Designing a nanobody against a bacterial GIY-YIG domain-containing protein

The starting design is a nanobody that sits across strands and neighbouring helices of its target, a bacterial GIY-YIG domain-containing protein. All structures and binding outcomes here are computed, and none has been measured.

Target sequence: MCSNWSVYLIRTAQGALYCGITTDVERRFQEHQQGGRKAAKALRGRTPLQLVFTHAGISRLQALQLEYRIKQLSKSQKEALVTGSLRAAQLLPGDKCSG

Starting design: EVQLVESGGGLVQPGGSLRLSCAASGRTSSVVVMAWYRQAPGKGRELVAGIIVGRYLVYADSVKGRFTISRDNAKNTLYLQMNSLRPEDTAVYYCVAKILVLSSSNGNAYENKFYWGQGTLVTVSS

In silico complex, binder last:
Amino acid sequence: MCSNWSVYLIRTAQGALYCGITTDVERRFQEHQQGGRKAAKALRGRTPLQLVFTHAGISRLQALQLEYRIKQLSKSQKEALVTGSLRAAQLLPGDKCSG
Amino acid sequence: EVQLVESGGGLVQPGGSLRLSCAASGRTSSVVVMAWYRQAPGKGRELVAGIIVGRYLVYADSVKGRFTISRDNAKNTLYLQMNSLRPEDTAVYYCVAKILVLSSSNGNAYENKFYWGQGTLVTVSS
């Protein structure tokens, strides 16, 4: 069956890209934005944040694999995900969830 | 939700200049990328230049130093100034906007949503 995991990218105030995974991007983003104990340490002090990319509808394993591969990308390749000139599916064999 | 209207295409000689415009309307405050893509005959679409929220400009290597992307926020208009045009720049140029939308089909899942203009033809020929 399909899973509810997503990979996402957040733009920091300093212009850096942060990659994470979650089952609920809106909740996770708000946690990061608020800056409390639930926020990633890498994002503390780097507000305002902006959500700039998502890839949803994948399994937990696929999300972990995609997160790893995205973190290995150059800055320009990460920006290509944001613009759409590089697609997340190209980093892994096709999506198994269609909806 | 976002409407894009392009103008400025045409026929120009090699070495010439053109300025493309893209007027954006609708939910423009949620746009995270504004970009120009182009598609030459027989080829796929390629990114030409983009403005990414957080003050990032990107350019395809083939146009660096010749093309300049800019945005007039007051007019919600995206521009592409194309100088030193070459025959290989011949293509249909598309204005593109990206937003993130919360998808109701999977609840709490954001989706990348791309809006495309109809395209404007640029022909660079003697």

Numbering runs sequentially along each chain, without an antibody scheme, and residues belong to the binder unless marked as the target's. CDR3 lies along the target strand from L51 to T54, meeting it through K98, L100, Y110 and N112. Nearby, V33 in CDR1, Y37 in the framework and I52 in CDR2 gather around the helix end at target T83.

1. True or false: compared with the starting design, Y110→Q changes binding very little? False; predicted binding deteriorates. This CDR3 tyrosine rests against target V25, E26, L51 and T54, and hydrogen-bonds to target E26 and, through its own backbone, T54. Glutamine holds no lasting contact, suggesting that the broad ring is what bridges helix and strand.

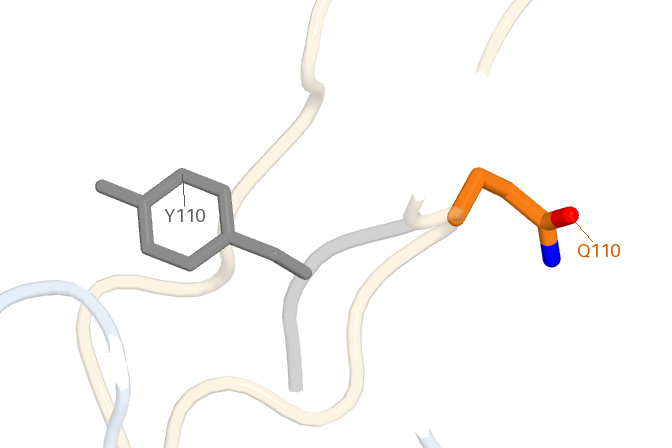
Y110→Q, with the old side chain gray and the new one orange; target residues, blue in other close-ups, are too distant to appear. Dashes in these pictures mark polar contacts in a single prediction; a bond that most other predictions lack is treated as absent in the text.

2. Could K98→I weaken the interaction with the target? Yes, it is predicted to weaken it greatly. The CDR3 lysine hydrogen-bonds to the backbone of target V52 and V82, linking strand to helix. Isoleucine is shorter and has no side-chain donor, which may be why the variant has no reliable docking position.

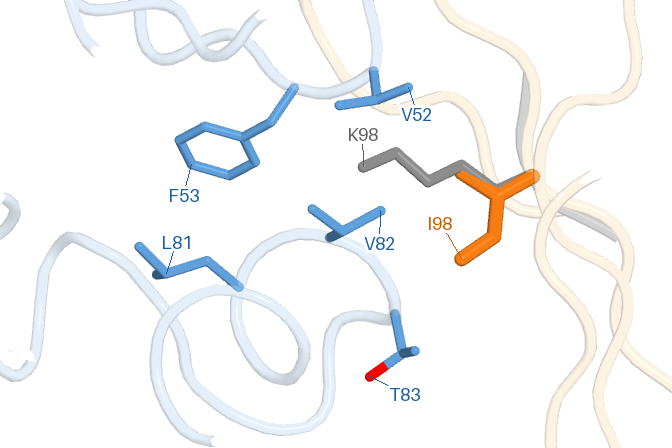
K98→I beside target V52, F53, L81, V82 and T83.

3. If S103→P went into the binder, would the complex be more or less stable? Less stable, by prediction. Neither residue engages the target steadily from this CDR3 position. I52 even gains contact with target V82, and N108 a backbone hydrogen bond with target V25, so the contacts do not explain the loss.

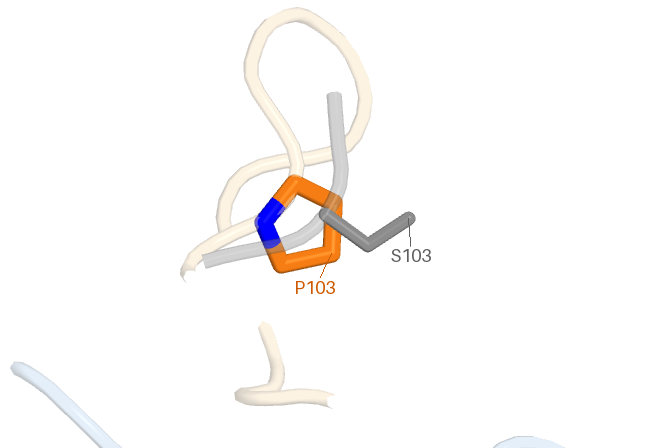
S103→P, with no target residue close enough to draw.

4. Which better describes the N112→V variant: a stronger binder than the best design so far, or a weaker one? A much weaker one, as modelled. Asparagine hydrogen-bonds from CDR3 to the backbone of target T54. Valine's side chain cannot do so, a likely reason the binder can no longer be placed with confidence.

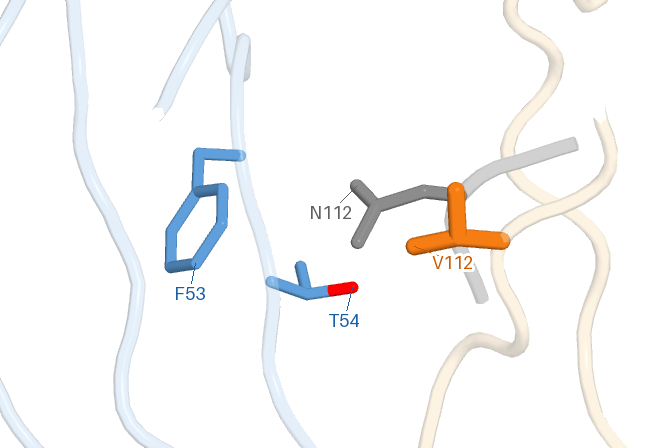
N112→V beside target F53 and T54.

5. True or false: I52→Y makes little difference to binding? False; computed binding deteriorates sharply. Isoleucine in CDR2 fits against target E79 and T83, whereas tyrosine yields no convincing complex. Its ring is probably too bulky for the space beside this helix.

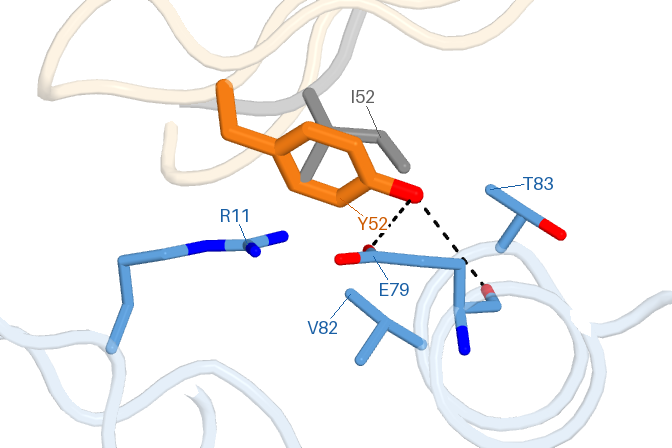
I52→Y among target R11, E79, V82 and T83.

6. Could G54→D weaken the interaction? Unlikely; it is expected to stay similar. Neither glycine nor aspartate keeps contact with the target from this CDR2 position, so the added charge apparently has little to act on. Glycine stays.

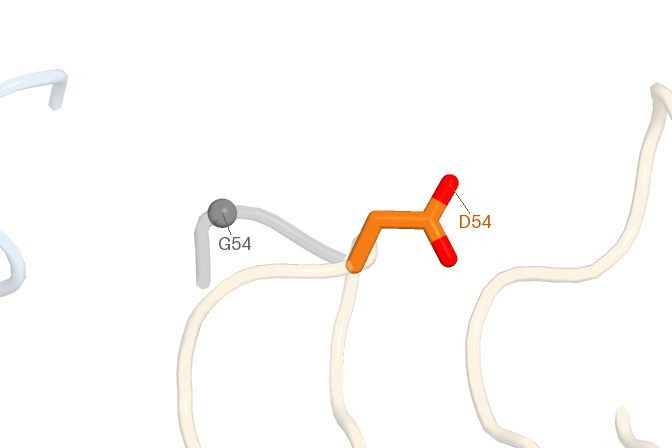
G54→D, with no target residue near enough to show.

7. With V32→T in the binder, would the complex be more or less stable? The prediction is less stable. This CDR1 valine only brushes target Q50, L51 and V52, and threonine grazes just L51 of that stretch. A hydroxyl may suit this partly nonpolar edge less than a methyl does, though such light contacts are thin evidence.

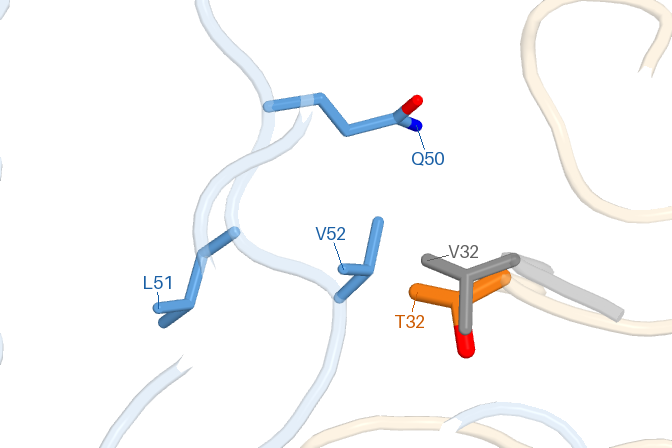
V32→T near target Q50, L51 and V52.

8. Is the L100→Q variant a stronger binder than the best design so far, or a weaker one? Far weaker, by computation. Leucine in CDR3 covers target L51, V52, F53 and T54, and with glutamine no dependable pose emerges. Burying a polar amide against this largely hydrophobic stretch is probably costly.

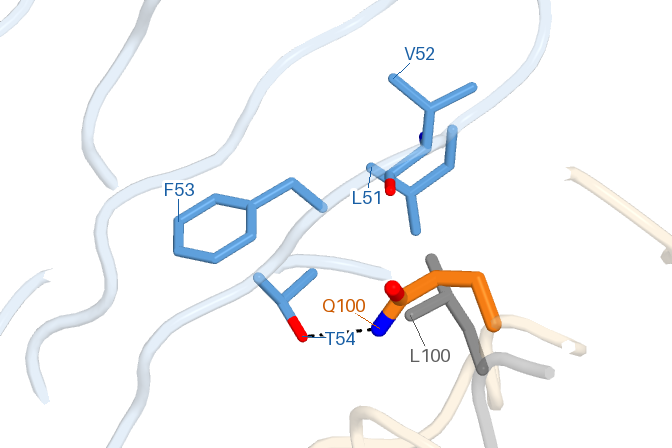
L100→Q against target L51, V52, F53 and T54.

9. True or false: N112→I leaves binding nearly unchanged? False; predicted binding falls steeply, and the binder's placement becomes uncertain. Like valine, isoleucine is branched and nonpolar, with no side-chain group to bond to the backbone of target T54. Extra hydrophobic surface appears to be no substitute.

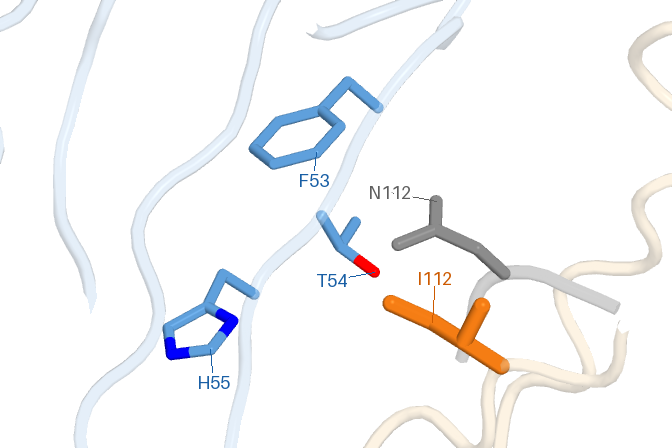
N112→I beside target F53, T54 and H55.

10. Could E111→S loosen the binder's hold? Unlikely; modelled binding stays about the same. Although it lies between Y110 and N112 in CDR3, this position only skims target T54 with either side chain, so its charge seems to matter little. Glutamate is retained.

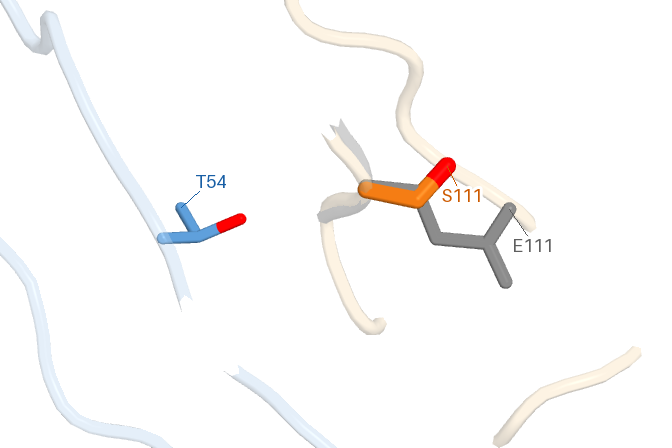
E111→S near target T54.

11. If N112→S went in, would the complex be more or less stable? Less stable in the prediction, though the drop is smaller than with valine or isoleucine. Serine preserves the hydrogen bond to the backbone of target T54, but L100 loses target F53, and I52 trades target E79 for V82. The bond seems to count for much, while a shorter side chain may shift the surrounding fit.

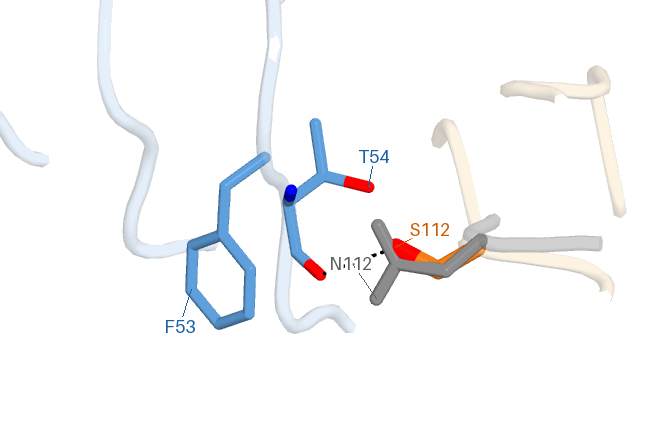
N112→S beside target F53 and T54.

12. Which better describes the V53→T variant: a stronger binder or a weaker one? A stronger one, as computed. Valine in CDR2 touches target Q50 and bonds through its backbone to target R11. Threonine gives up that bond but nestles against target R11, Q50 and V52, while I52 gains target V82 and Y56 loses target E79. A similarly sized residue with a hydroxyl plausibly suits this partly polar patch, and the variant becomes the best design so far.

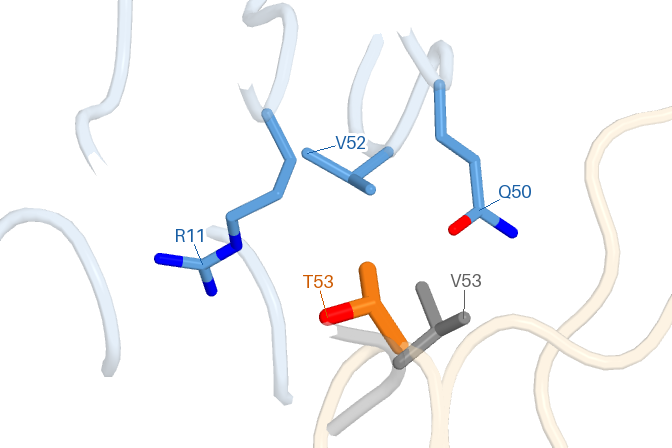
V53→T among target R11, Q50 and V52.

13. True or false: compared with the best design so far, K98→V changes binding very little? False; expected binding is far poorer, with no trustworthy pose. Valine, like isoleucine, cannot replace lysine's hydrogen bonds to the backbone of target V52 and V82, which again points to a need for reach and a polar tip.

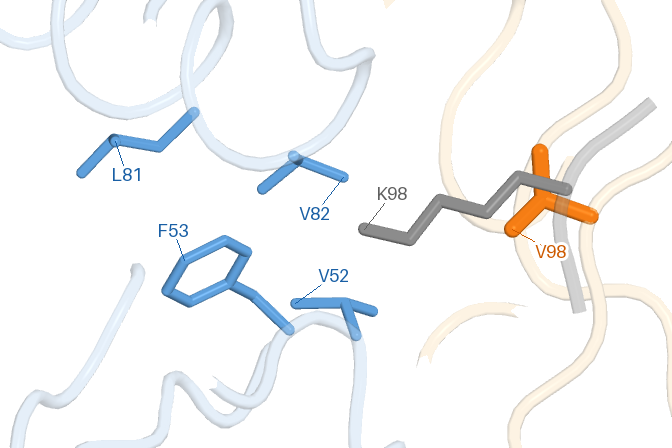
K98→V beside target V52, F53, L81 and V82.

14. Could V33→H weaken the interaction? Yes, the predicted weakening is large. Valine in CDR1 sits against target V82 and T83, and histidine keeps only the latter. Framework Y37 loses its bond to the backbone of target T83, and L47 parts from target T83 and S85. The larger ring seems to push the framework away, and new CDR2 contacts with target R11, Q50 and E79 do not compensate.

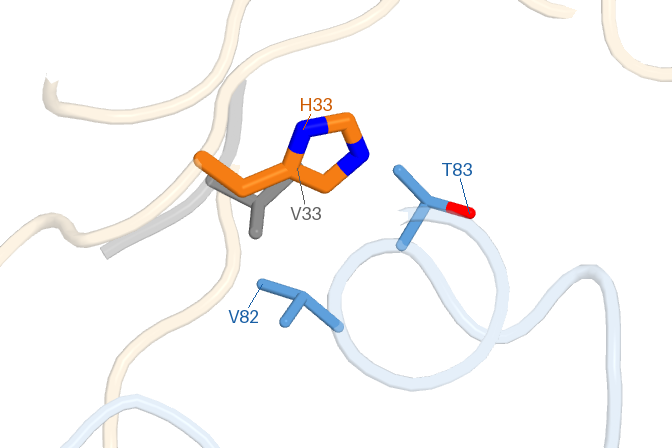
V33→H against target V82 and T83.

15. If R55→S/K98→F/Y110→I/F114→P went into the binder, would the complex be more or less stable? Much less stable, as modelled, with no well-defined arrangement. In CDR2, R55 bonds to the backbone of target A13, and in CDR3, F114 leans on target T83 and G84. Both are replaced, along with the K98 amine and the Y110 ring. Earlier variants make those last losses suspect, but no single substitution can be blamed.

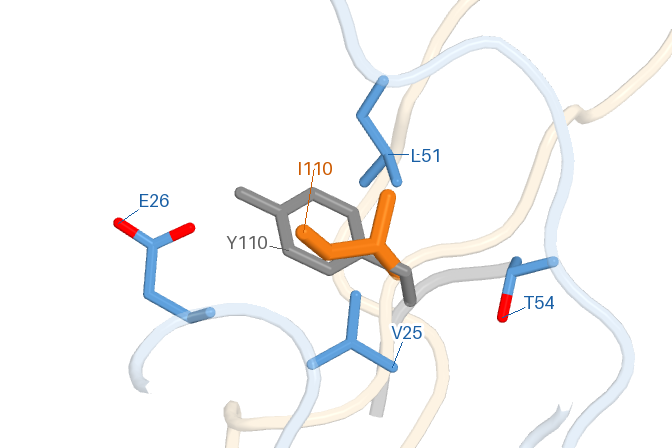
Y110→I beside target V25, E26, L51 and T54.

16. Is the V31→Q/V32→L/Y56→F/V58→K variant a stronger binder or a weaker one? It is predicted to be much weaker, and its pose is unresolved. In CDR1, V31 has no regular partner and V32 touches target V52. In CDR2, Y56 lies against target R11 and G15 and bonds to the latter's backbone, while V58 grazes target E79 and T83. Losing the tyrosine hydroxyl or crowding the valine sites could be responsible, but the effects cannot be separated.

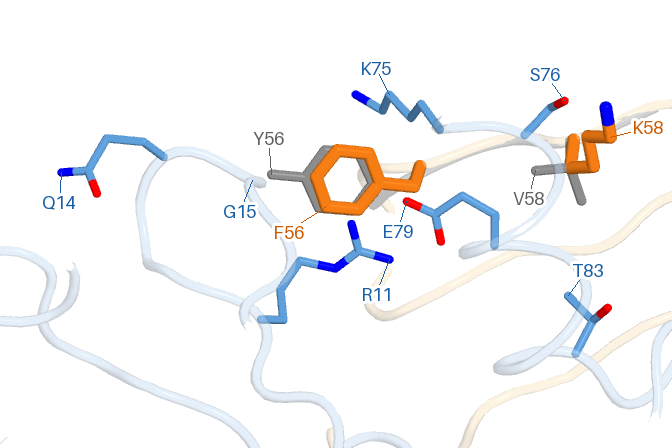
Y56→F/V58→K with target residues including R11, G15, E79 and T83.

17. True or false: N108→K has little effect on binding? False; predicted binding improves. In the best design so far, this CDR3 asparagine has no persistent contact. Lysine settles against target D24, and its backbone hydrogen-bonds with that of target V25 and E26. Its positive charge may draw the loop toward this acidic patch, although no salt bridge appears. K108 is carried forward with T53.

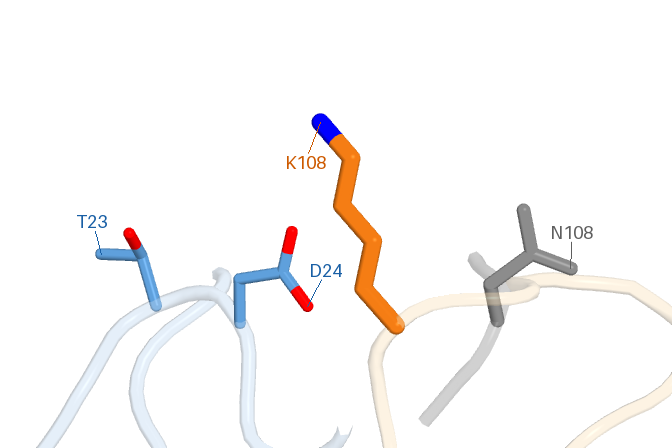
N108→K beside target T23 and D24.

18. Could V32→I/T53→V/S103→P/K108→R weaken the interaction? Yes, computed binding drops substantially. Arginine forms salt bridges with target D24 and E26 but lacks lysine's backbone pairing. I32 keeps target V52 but loses target Q50, V53 loses threonine's hydrogen bond and packing with target R11, and P103 stays out of contact. Valine at 53 and proline at 103 each fare worse in single comparisons, so the loss cannot be pinned on arginine.

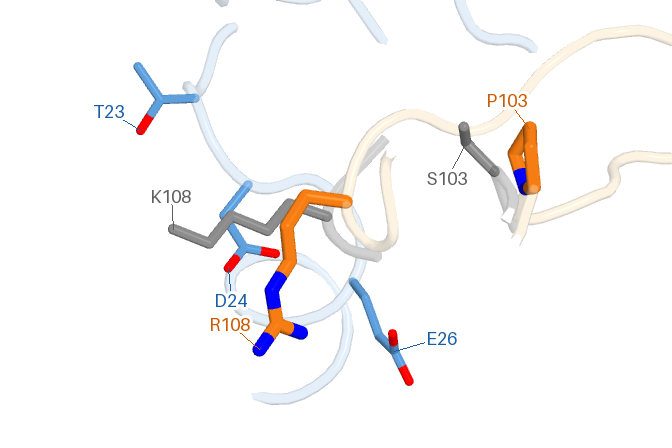
K108→R/S103→P with target T23, D24 and E26.

19. If V31→I/I99→R/N112→Q/K113→I went in, would the complex be more or less stable? More stable, by prediction, and all are kept. Glutamine preserves the bond to the backbone of target T54 and adds packing against target F53 and T54. I31 in CDR1 and R99 and I113 in CDR3 make no sustained contact, much like the residues they replace. Y37 gains a bond to the backbone of target S85 and L102 reaches target E26, while V32 leaves target Q50 and V52, and I52 leaves target E79. Glutamine's extra reach is a plausible contributor, but no variant isolates it.

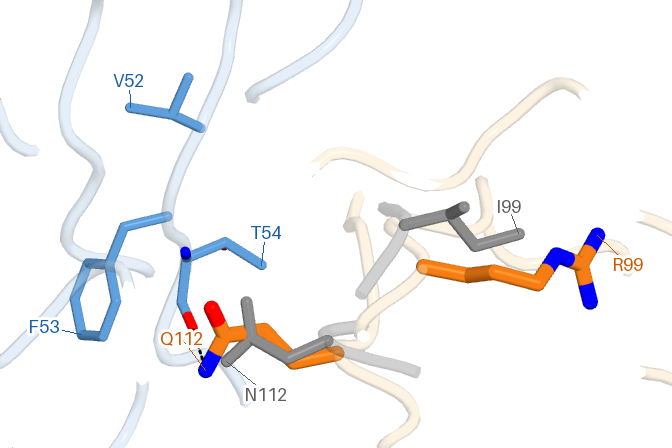
N112→Q/I99→R with target V52, F53 and T54.

The best design overall carries V31→I/V53→T/I99→R/N108→K/N112→Q/K113→I. It is predicted to bind far better than the starting design, and its interface is modelled with confidence.

Final design: EVQLVESGGGLVQPGGSLRLSCAASGRTSSIVVMAWYRQAPGKGRELVAGIITGRYLVYADSVKGRFTISRDNAKNTLYLQMNSLRPEDTAVYYCVAKRLVLSSSNGKAYEQIFYWGQGTLVTVSS

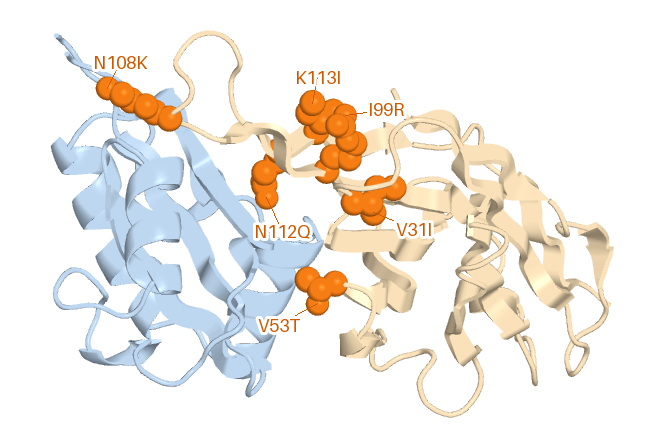
The final complex, with the target pale blue, the binder pale orange and the side chains that differ from the start as orange spheres.

The predictions favor a binder that combines hydrogen bonds to the target's backbone with nonpolar packing along its L51 to T54 strand. That means a long donor such as lysine at 98, a hydrophobic leucine at 100, tyrosine at 110 and an amide at 112. At the edges, they favor threonine at 53 near target Q50 and lysine at 108 beside the acidic target D24 and E26. Against target V82 and T83, they prefer compact aliphatic residues at 33 and 52, which appear to leave room for framework Y37 and L47.

The changes to avoid, on these predictions, are nonpolar side chains at 98 or 112, glutamine at 100 or 110, and bulky rings at 33 or 52. Threonine at 32, proline at 103 and serine at 112 are also disfavored.